Designing a nanobody against ribosomal protein uL23

The target is large ribosomal subunit protein uL23 from Gemmatimonadota, possibly a single domain of it: MSSLYRTIVRPLITERTSAAYQDRGEYTFEVAPDATKLNIKEAVERLFGVKVTGVWTSIARGKARRVGQSIGRRPHTKKAIVKLRDGDTIAIFEG

The starting binder is a nanobody (VHH): EVQLVESGGGLVQPGGSLRLSCAASGFSFLEGYLIGWVRRAPGKGEELVARIHPIFDITSYADSVKGRFTISADISKNTAYLQMNSLRVEDTAVYYCARIPPRARGGRITYDYWGQGTLVTVSS

In silico complex, binder last:
């Protein structure tokens, strides 16, 4: 159970991602940077009791920013868009 | 032997506050279930007033209670809470704690275990 939450960091619920799941059945998560598409598929299926039919990933590089007198960079974030079998939805995304 | 035990109901004047508790046993909040508070009033149907995913700390509220009610969870105590502020006569109901499986069907959430309910009466 805890390793699955290392793979799936958090669901991303925004205006844009809400439109994606409402319109296309596509659910967006922040995932571990080293997670593979297979890792993500298995984690979503186990965590939410659903069947995944597609996974797409993207990585956003952290941007430099000032912290006091030093320059830092936010960590890279990896996102996954997950498509579910027809009829399956995830309760956390429902209104 | 999943159990949900509510407490904290009672009689309160309009504008007052109550805090409901839902102690869970037979499962852990780490298992990915959501916890919801559902109320029933005479002559009215069921209303899901609040729910929470304890791990991700993601909440939602019915429009009728938004801004007045706050749901929270304490994973270490395996307990969920509903803080009810600015109570109105219309909030009078039996409040149930319910467990919600993480999978929904066609956008409909389900409730697989229920507590016994706790009565909240807001007198006018």
């Amino acid at each position: 159970m805890s390793s699955l939450y290392r793979t799936i960091v958090r669901p991303l619920i925004t205006e844009r991602t809400s439109a994606a799941y409402q319109d296309r059945g596509e659910y967006t998560f922040e995932v571990a940077p080293d997670a593979t598409k297979l890792n993500i598929k298995e984690a979503v299926e186990r965590l939410f009791g659903v069947k995944v039919t597609g996974v797409w990933t993207s990585i956003a590089r952290g941007k430099a920013r000032r912290v006091g007198q030093s320059i830092g960079r936010r960590p890279h974030t990896k996102k996954a868009i997950v498509k579910l079998r027809d009829g399956d939805t995830i309760a956390i995304f429902e209104g | 032997e999943v159990q949900l035990v509510e407490s904290g109901g009672g009689l309160v004047q309009p504008g007052g506050s109550l805090r409901l508790s839902c102690a869970a046993s037979g499962f852990s909040f780490l298992e990915g279930y959501l916890i919801g508070w559902v109320r029933r009033a005479p002559g009215k149907g069921e209303e899901l007033v609040a729910r929470i995913h304890p791990i991700f700390d993601i909440t939602s509220y019915a429009d009728s209670v938004k801004g007045r009610f706050t749901i929270s969870a304490d994973i270490s105590k395996n307990t969920a809470y509903l803080q009810m502020n600015s109570l109105r006569v219309e909030d009078t109901a039996v409040y149930y704690c319910a467990r919600i499986p993480p999978r929904a069907r066609g956008g409909r959430i389900t409730y697989d275990y229920w507590g016994q309910g706790t009565l909240v009466t807001v007198s006018s």

The site combines the target's N-terminal stretch (Tyr5, Pro11, Ile13), a helix end and loop (Phe48 to Val50), and a C-terminal segment (Gly87 to Glu94). Every structure and binding effect here comes from computation, with nothing measured at the bench. Numbering is sequential along each chain and follows no antibody scheme. Substitutions are always in the binder, and each variant is built on and compared with the best so far, called the working design.

Variant 1. Glu31 in CDR1 only grazes target Met1 and Tyr5. What does Glu31 to Asp do? Result: Predicted affinity is about the same, and Glu stays. The shorter acid is just as peripheral.

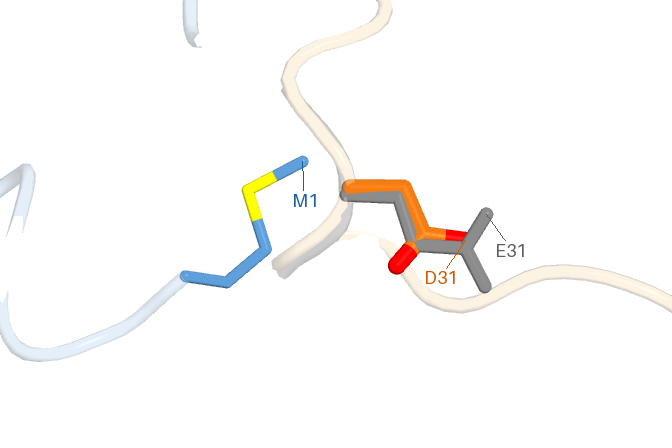
Glu31 to Asp near target Met1, with the old side chain gray, the new one orange and target residues blue. Throughout, dashed lines are the polar contacts of just the one model drawn; the discussion ignores those that don't recur across predictions.

Variant 2. Gly107 in CDR3 hydrogen-bonds through its backbone to target Thr89. How does Gly107 to Tyr fare? Result: The variant is predicted to bind worse and is set aside. The ring rests against target Thr89 and Glu94, but the bond to Thr89 disappears, as does the one from binder Gly106 to target Gly87. Fitting the ring probably displaces the loop.

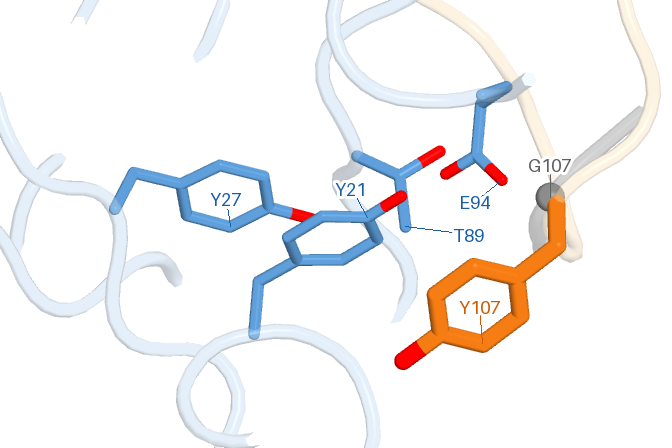
Gly107 to Tyr, with target Tyr21, Tyr27, Thr89 and Glu94.

Variant 3. Ile109 in CDR3 lies against target Ala91 and Glu94. What follows from Ile109 to Arg? Result: Predicted affinity falls, so Ile remains. Arg bonds to the backbone of target Gly95 and forms no salt bridge with Glu94. That bond seems a poor exchange for the lost packing.

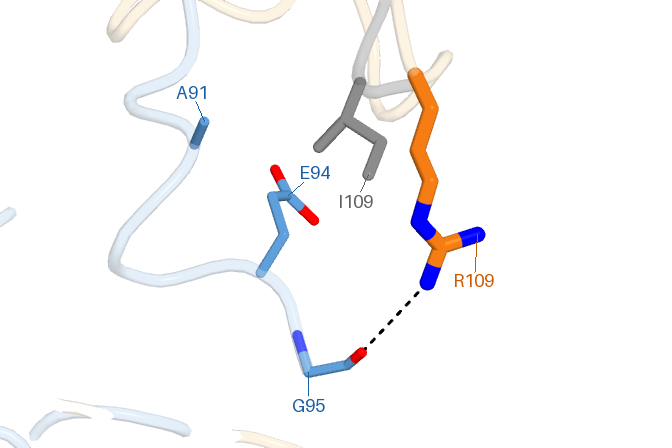
Ile109 to Arg, with target Ala91, Glu94 and Gly95.

Variant 4. Leu34 in CDR1 scarcely reaches target Ala91 and Ile92. Does Leu34 to Met matter? Result: The variant is expected to be a stronger binder and becomes the working design. Met settles against both residues, probably because its unbranched chain reaches farther. The gain comes even though binder Phe56 leaves target Ile92 and binder Gly106 loses its bond to target Gly87.

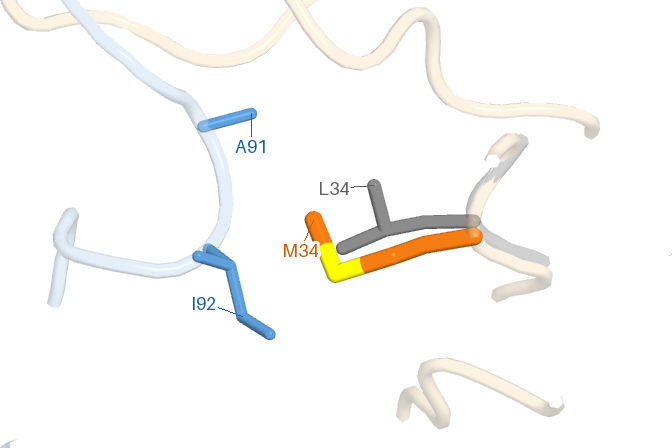
Leu34 to Met, with target Ala91 and Ile92.

Variant 5. Ile55 in CDR2 leans on target Tyr5, while Gly106 in CDR3 now only brushes target Gly87 and Thr89. What if Ile55 to Arg and Gly106 to Arg come together? Result: Predicted affinity rises, and both are carried forward. Arg55 keeps the Tyr5 contact, and Arg106 lies against Gly87, restoring the bond between their backbones. Binder Leu30 also gains a backbone bond to target Tyr5, and binder Phe56 returns to target Ile92. Better backbone pairing may contribute, but neither substitution can be credited alone.

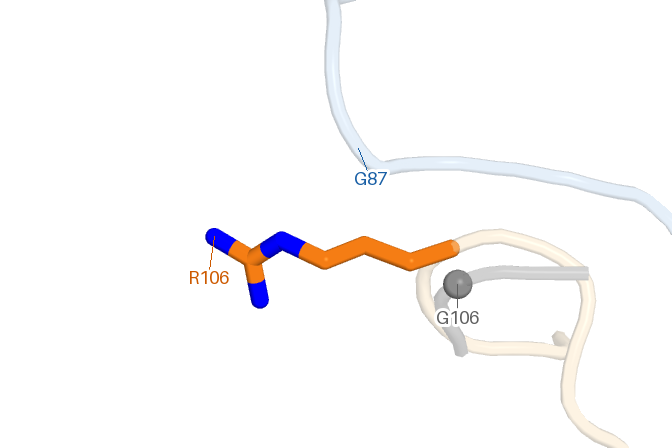
Gly106 to Arg, with target Gly87.

Variant 6. His53 in CDR2 sits against target Ile92. What is the effect of His53 to Arg? Result: It is predicted to be very harmful, and His is kept. The binder can no longer be placed reliably, so its new contacts are unknown. A long, charged side chain plausibly fits badly at this nonpolar spot.

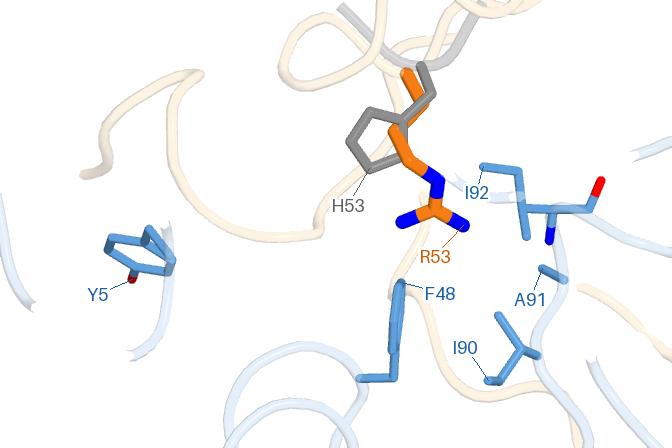
His53 to Arg, with target Tyr5, Phe48, Ile90, Ala91 and Ile92.

Variant 7. Gly107 still makes its backbone bond to target Thr89. What about adding a methyl group, Gly107 to Ala? Result: The calculation disfavors it, and Gly stays. The bond survives, though binder Phe56 loses contact with target Ile92. The local contacts do not explain the decline; the loop may need a backbone shape that glycine adopts most easily.

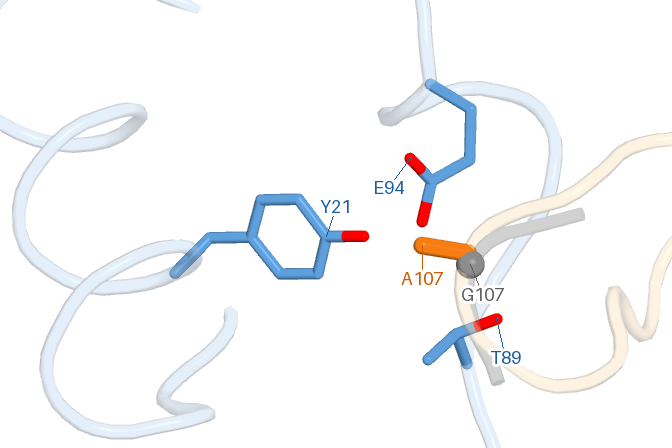
Gly107 to Ala, with target Tyr21, Thr89 and Glu94.

Variant 8. Gly32 in CDR1 has only glancing contact with target Tyr5. Where does Gly32 to Ile lead? Result: The variant is predicted to bind far worse and is dropped. Ile meets target Tyr5 and Phe48 and bonds to Tyr5 through its backbone. However, the backbone bonds from binder Leu30 to Tyr5 and binder Arg103 to Phe48 are lost, suggesting that the bulk pushes other residues out of place.

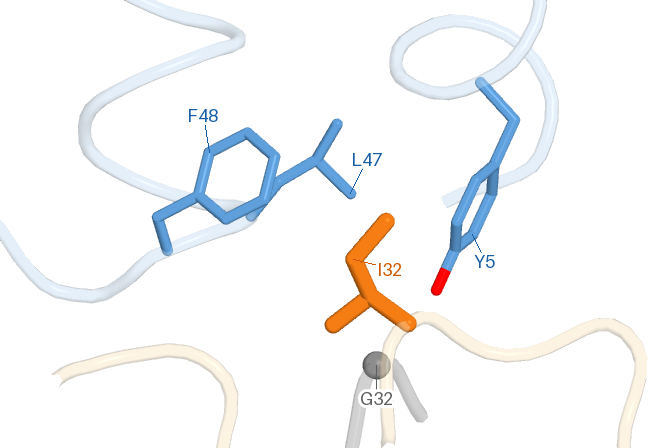
Gly32 to Ile, with target Tyr5, Leu47 and Phe48.

Variant 9. What happens when the glycine bonded to target Thr89 takes a branched, polar side chain, Gly107 to Thr? Result: Predicted affinity falls sharply, leaving the working design unchanged. The new residue contacts target Glu94 but gives up the Thr89 bond. At target Tyr5, binder Arg55 gains a hydrogen bond while binder Phe56 loses contact. Branching so near the backbone may strain the loop.

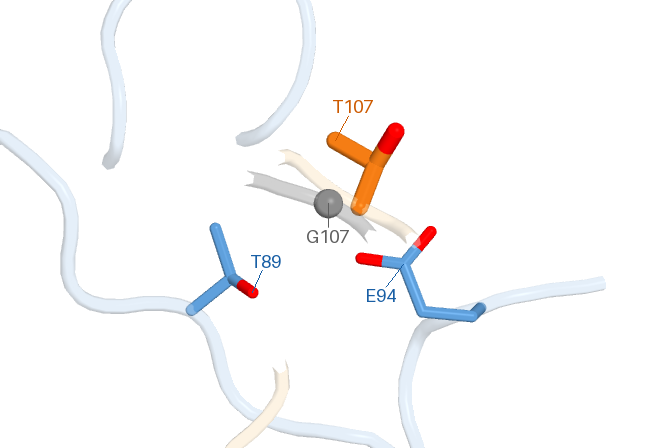
Gly107 to Thr, with target Thr89 and Glu94.

Variant 10. Met34 rests on target Ala91 and Ile92. How does Met34 to Thr compare? Result: This is expected to be a weaker binder, so Met is retained. Thr only skims Ile92, which also loses its contact with binder Ile58. Taken with Leu, this suggests that the position rewards nonpolar reach.

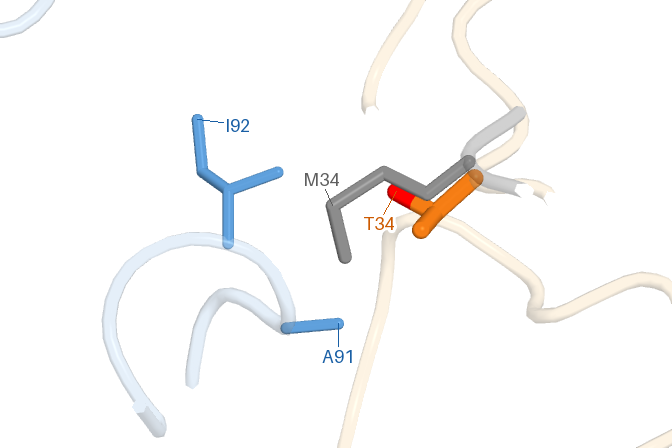
Met34 to Thr, with target Ala91 and Ile92.

Variant 11. In CDR2, Phe56 covers target Tyr5, Arg10, Pro11, Phe48 and Ile92, and Ile58 meets target Pro11, Ile13 and Ile92. What comes of Phe56 to Lys with Ile58 to Leu? Result: The pair is strongly disfavored by the calculation and is discarded. No dependable binding arrangement emerges. Trading an aromatic ring for a charge on a largely nonpolar patch is a likely cause, although the two effects cannot be separated.

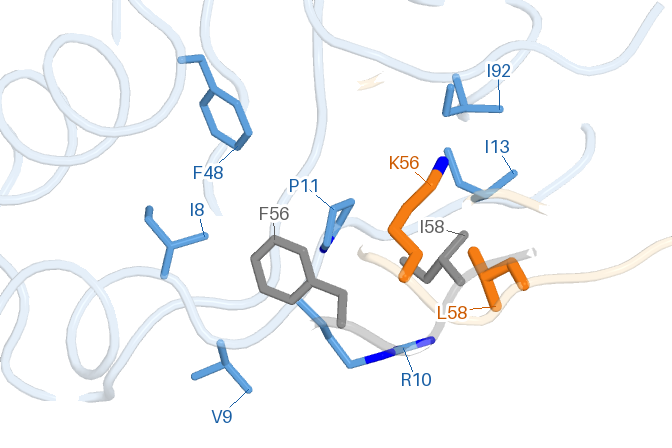
Phe56 to Lys and Ile58 to Leu, with target Ile8 through Pro11, Ile13, Phe48 and Ile92.

Variant 12. Arg103 in CDR3 pairs its backbone with that of target Phe48 and lies along target Gly49 and Val50. What does Arg103 to Tyr bring? Result: The substitution is predicted to be helpful and joins the working design. Tyr rests on target Val50 and Asp88 and hydrogen-bonds to Asp88. A ring with a polar tip seems to suit this mixed surface, outweighing the lost Phe48 bond and reduced packing by binder Phe56, Ala104 and Ile109.

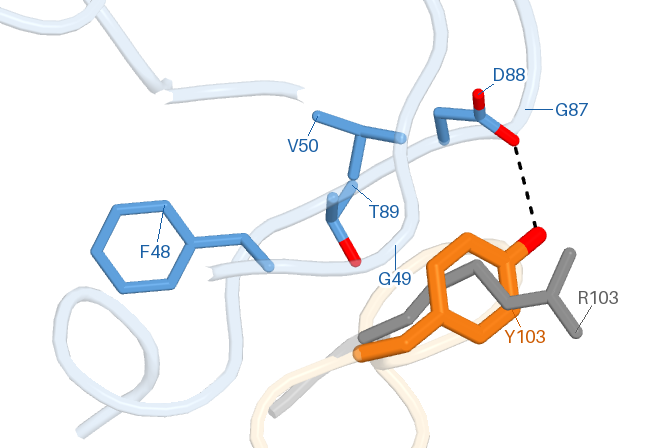
Arg103 to Tyr, with target Phe48 through Val50 and Gly87 through Thr89.

Variant 13. With Tyr103 engaging target Val50 and Asp88, what does Tyr103 to Glu do? Result: Predicted affinity falls steeply, and Tyr stays. Glu recovers the backbone bond to target Phe48 and touches target Gly49, but loses the ring's contacts. Its negative charge may also be unwelcome near Asp88, and binder Arg105 now approaches the similarly charged target Arg85.

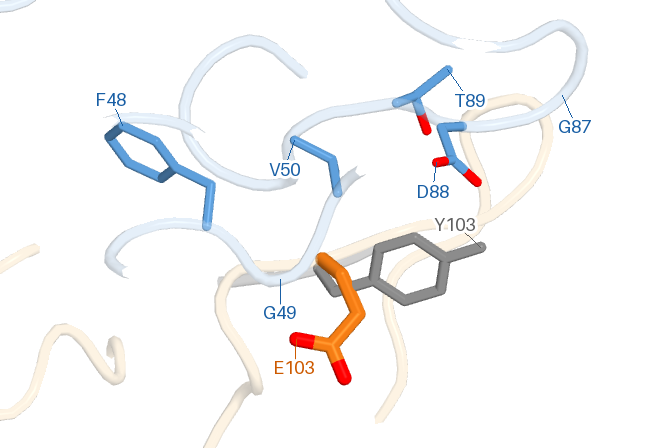
Tyr103 to Glu, with target Phe48 through Val50 and Gly87 through Thr89.

Variant 14. Arg51 in CDR2 hydrogen-bonds to the target backbone at Ala91, Ile92 and Glu94. How does Arg51 to Lys turn out? Result: It is predicted to be roughly harmless, with no clear gain, so Arg remains. Lys keeps only the Glu94 bond, while binder Phe56 regains target Ile92, perhaps offsetting the loss.

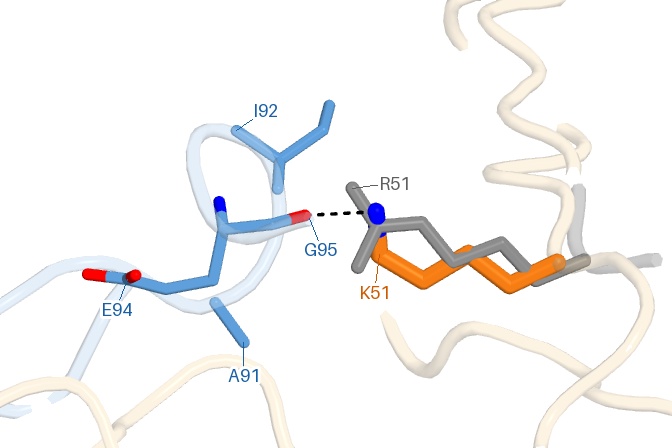
Arg51 to Lys, with target Ala91, Ile92, Glu94 and Gly95.

Variant 15. Ile109 now leans on target Glu94 alone. What should we expect from Ile109 to Lys? Result: The variant is expected to be a much weaker binder and is not kept. Lys finds no lasting partner, binder Tyr103 lets go of target Asp88, and binder Arg51 loses its bond to target Ala91. Binder Arg105 forms a salt bridge with Asp88 but also nears target Arg85. As with Arg at position 109, a flexible cation apparently cannot replace nonpolar packing.

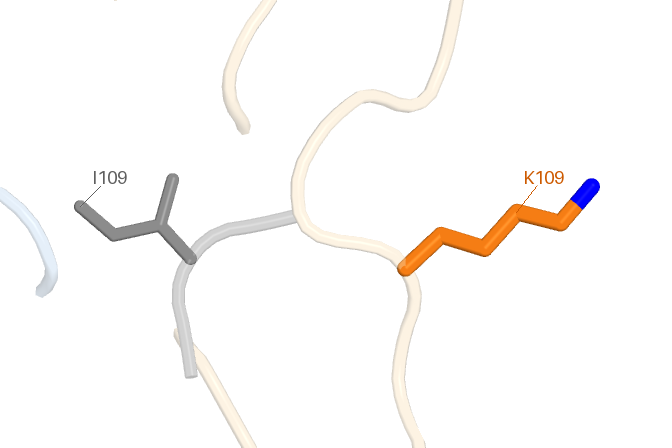
Ile109 to Lys, with the old binder laid onto the new pose and no target residue drawn.

Variant 16. Pro102 in CDR3 sits on target Phe48 and pairs its backbone with target Ala91, while Gly107 bonds to target Thr89. What of Pro102 to Asn together with Gly107 to Ser? Result: The variant is predicted to bind much worse, and neither is adopted. Those contacts persist and Ser adds a bond to target Glu94, although binder Gly32 loses a backbone bond to target Tyr5. The contacts hardly explain so large a drop; either substitution may change the loop's preferred shape.

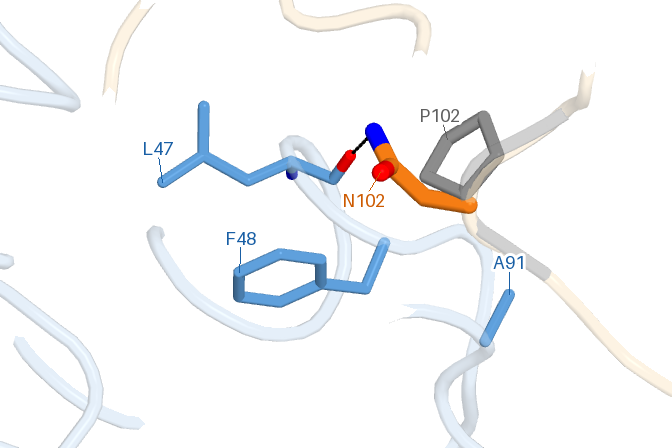
Pro102 to Asn, with target Leu47, Phe48 and Ala91.

Variant 17. Glu31 remains at the fringe of target Met1 and Tyr5. What does Glu31 to Asp do in the present working design? Result: Predicted affinity again holds about level, and Glu is kept. Asp makes the same faint contacts, so the acid's length seems unimportant.

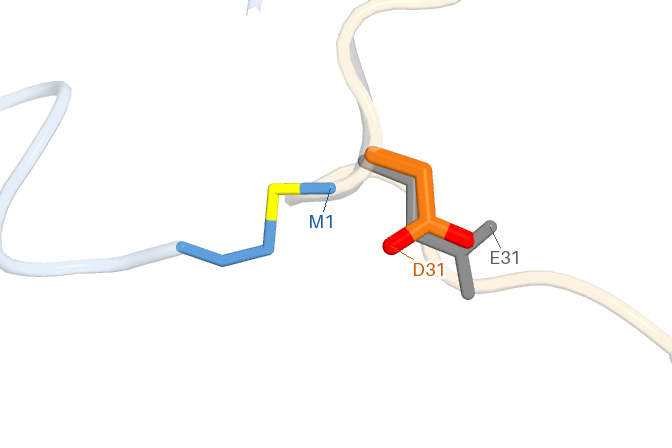
Glu31 to Asp, with target Met1.

The best design overall carries Leu34 to Met, Ile55 to Arg, Gly106 to Arg and Arg103 to Tyr. It is predicted to bind far better than the start, with a confidently modelled interface.

Its sequence is: EVQLVESGGGLVQPGGSLRLSCAASGFSFLEGYMIGWVRRAPGKGEELVARIHPRFDITSYADSVKGRFTISADISKNTAYLQMNSLRVEDTAVYYCARIPPYARRGRITYDYWGQGTLVTVSS

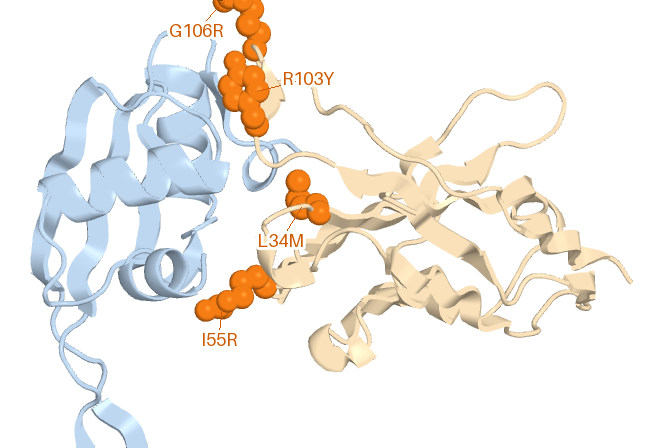
The final complex, with the target pale blue, the binder pale orange and side chains that differ from the start as orange spheres.

What, then, does this target want from a binder? The predictions favor close packing around target Ile92, Pro11 and Tyr5, supplied by a long nonpolar Met34, the rings of His53 and Phe56, and aliphatic Ile58. Beside these, either Arg or Lys at binder position 51 can bond to the target backbone. In CDR3, they favor backbone hydrogen bonds from Pro102, Ala104, Arg106 and Gly107 to target Ala91, Thr89 and Gly87, with Tyr103 spanning target Val50 and Asp88 and nonpolar Ile109 against target Glu94. Binder Arg55 and Arg106 are favored as a pair.

The predictions argue against replacing binder Gly107, adding bulk at 32, shortening 34, or placing an acid at 103 or a long cation at 53 or 109. Phe56, Ile58 and Pro102 also look worth preserving, though that evidence comes only from paired substitutions.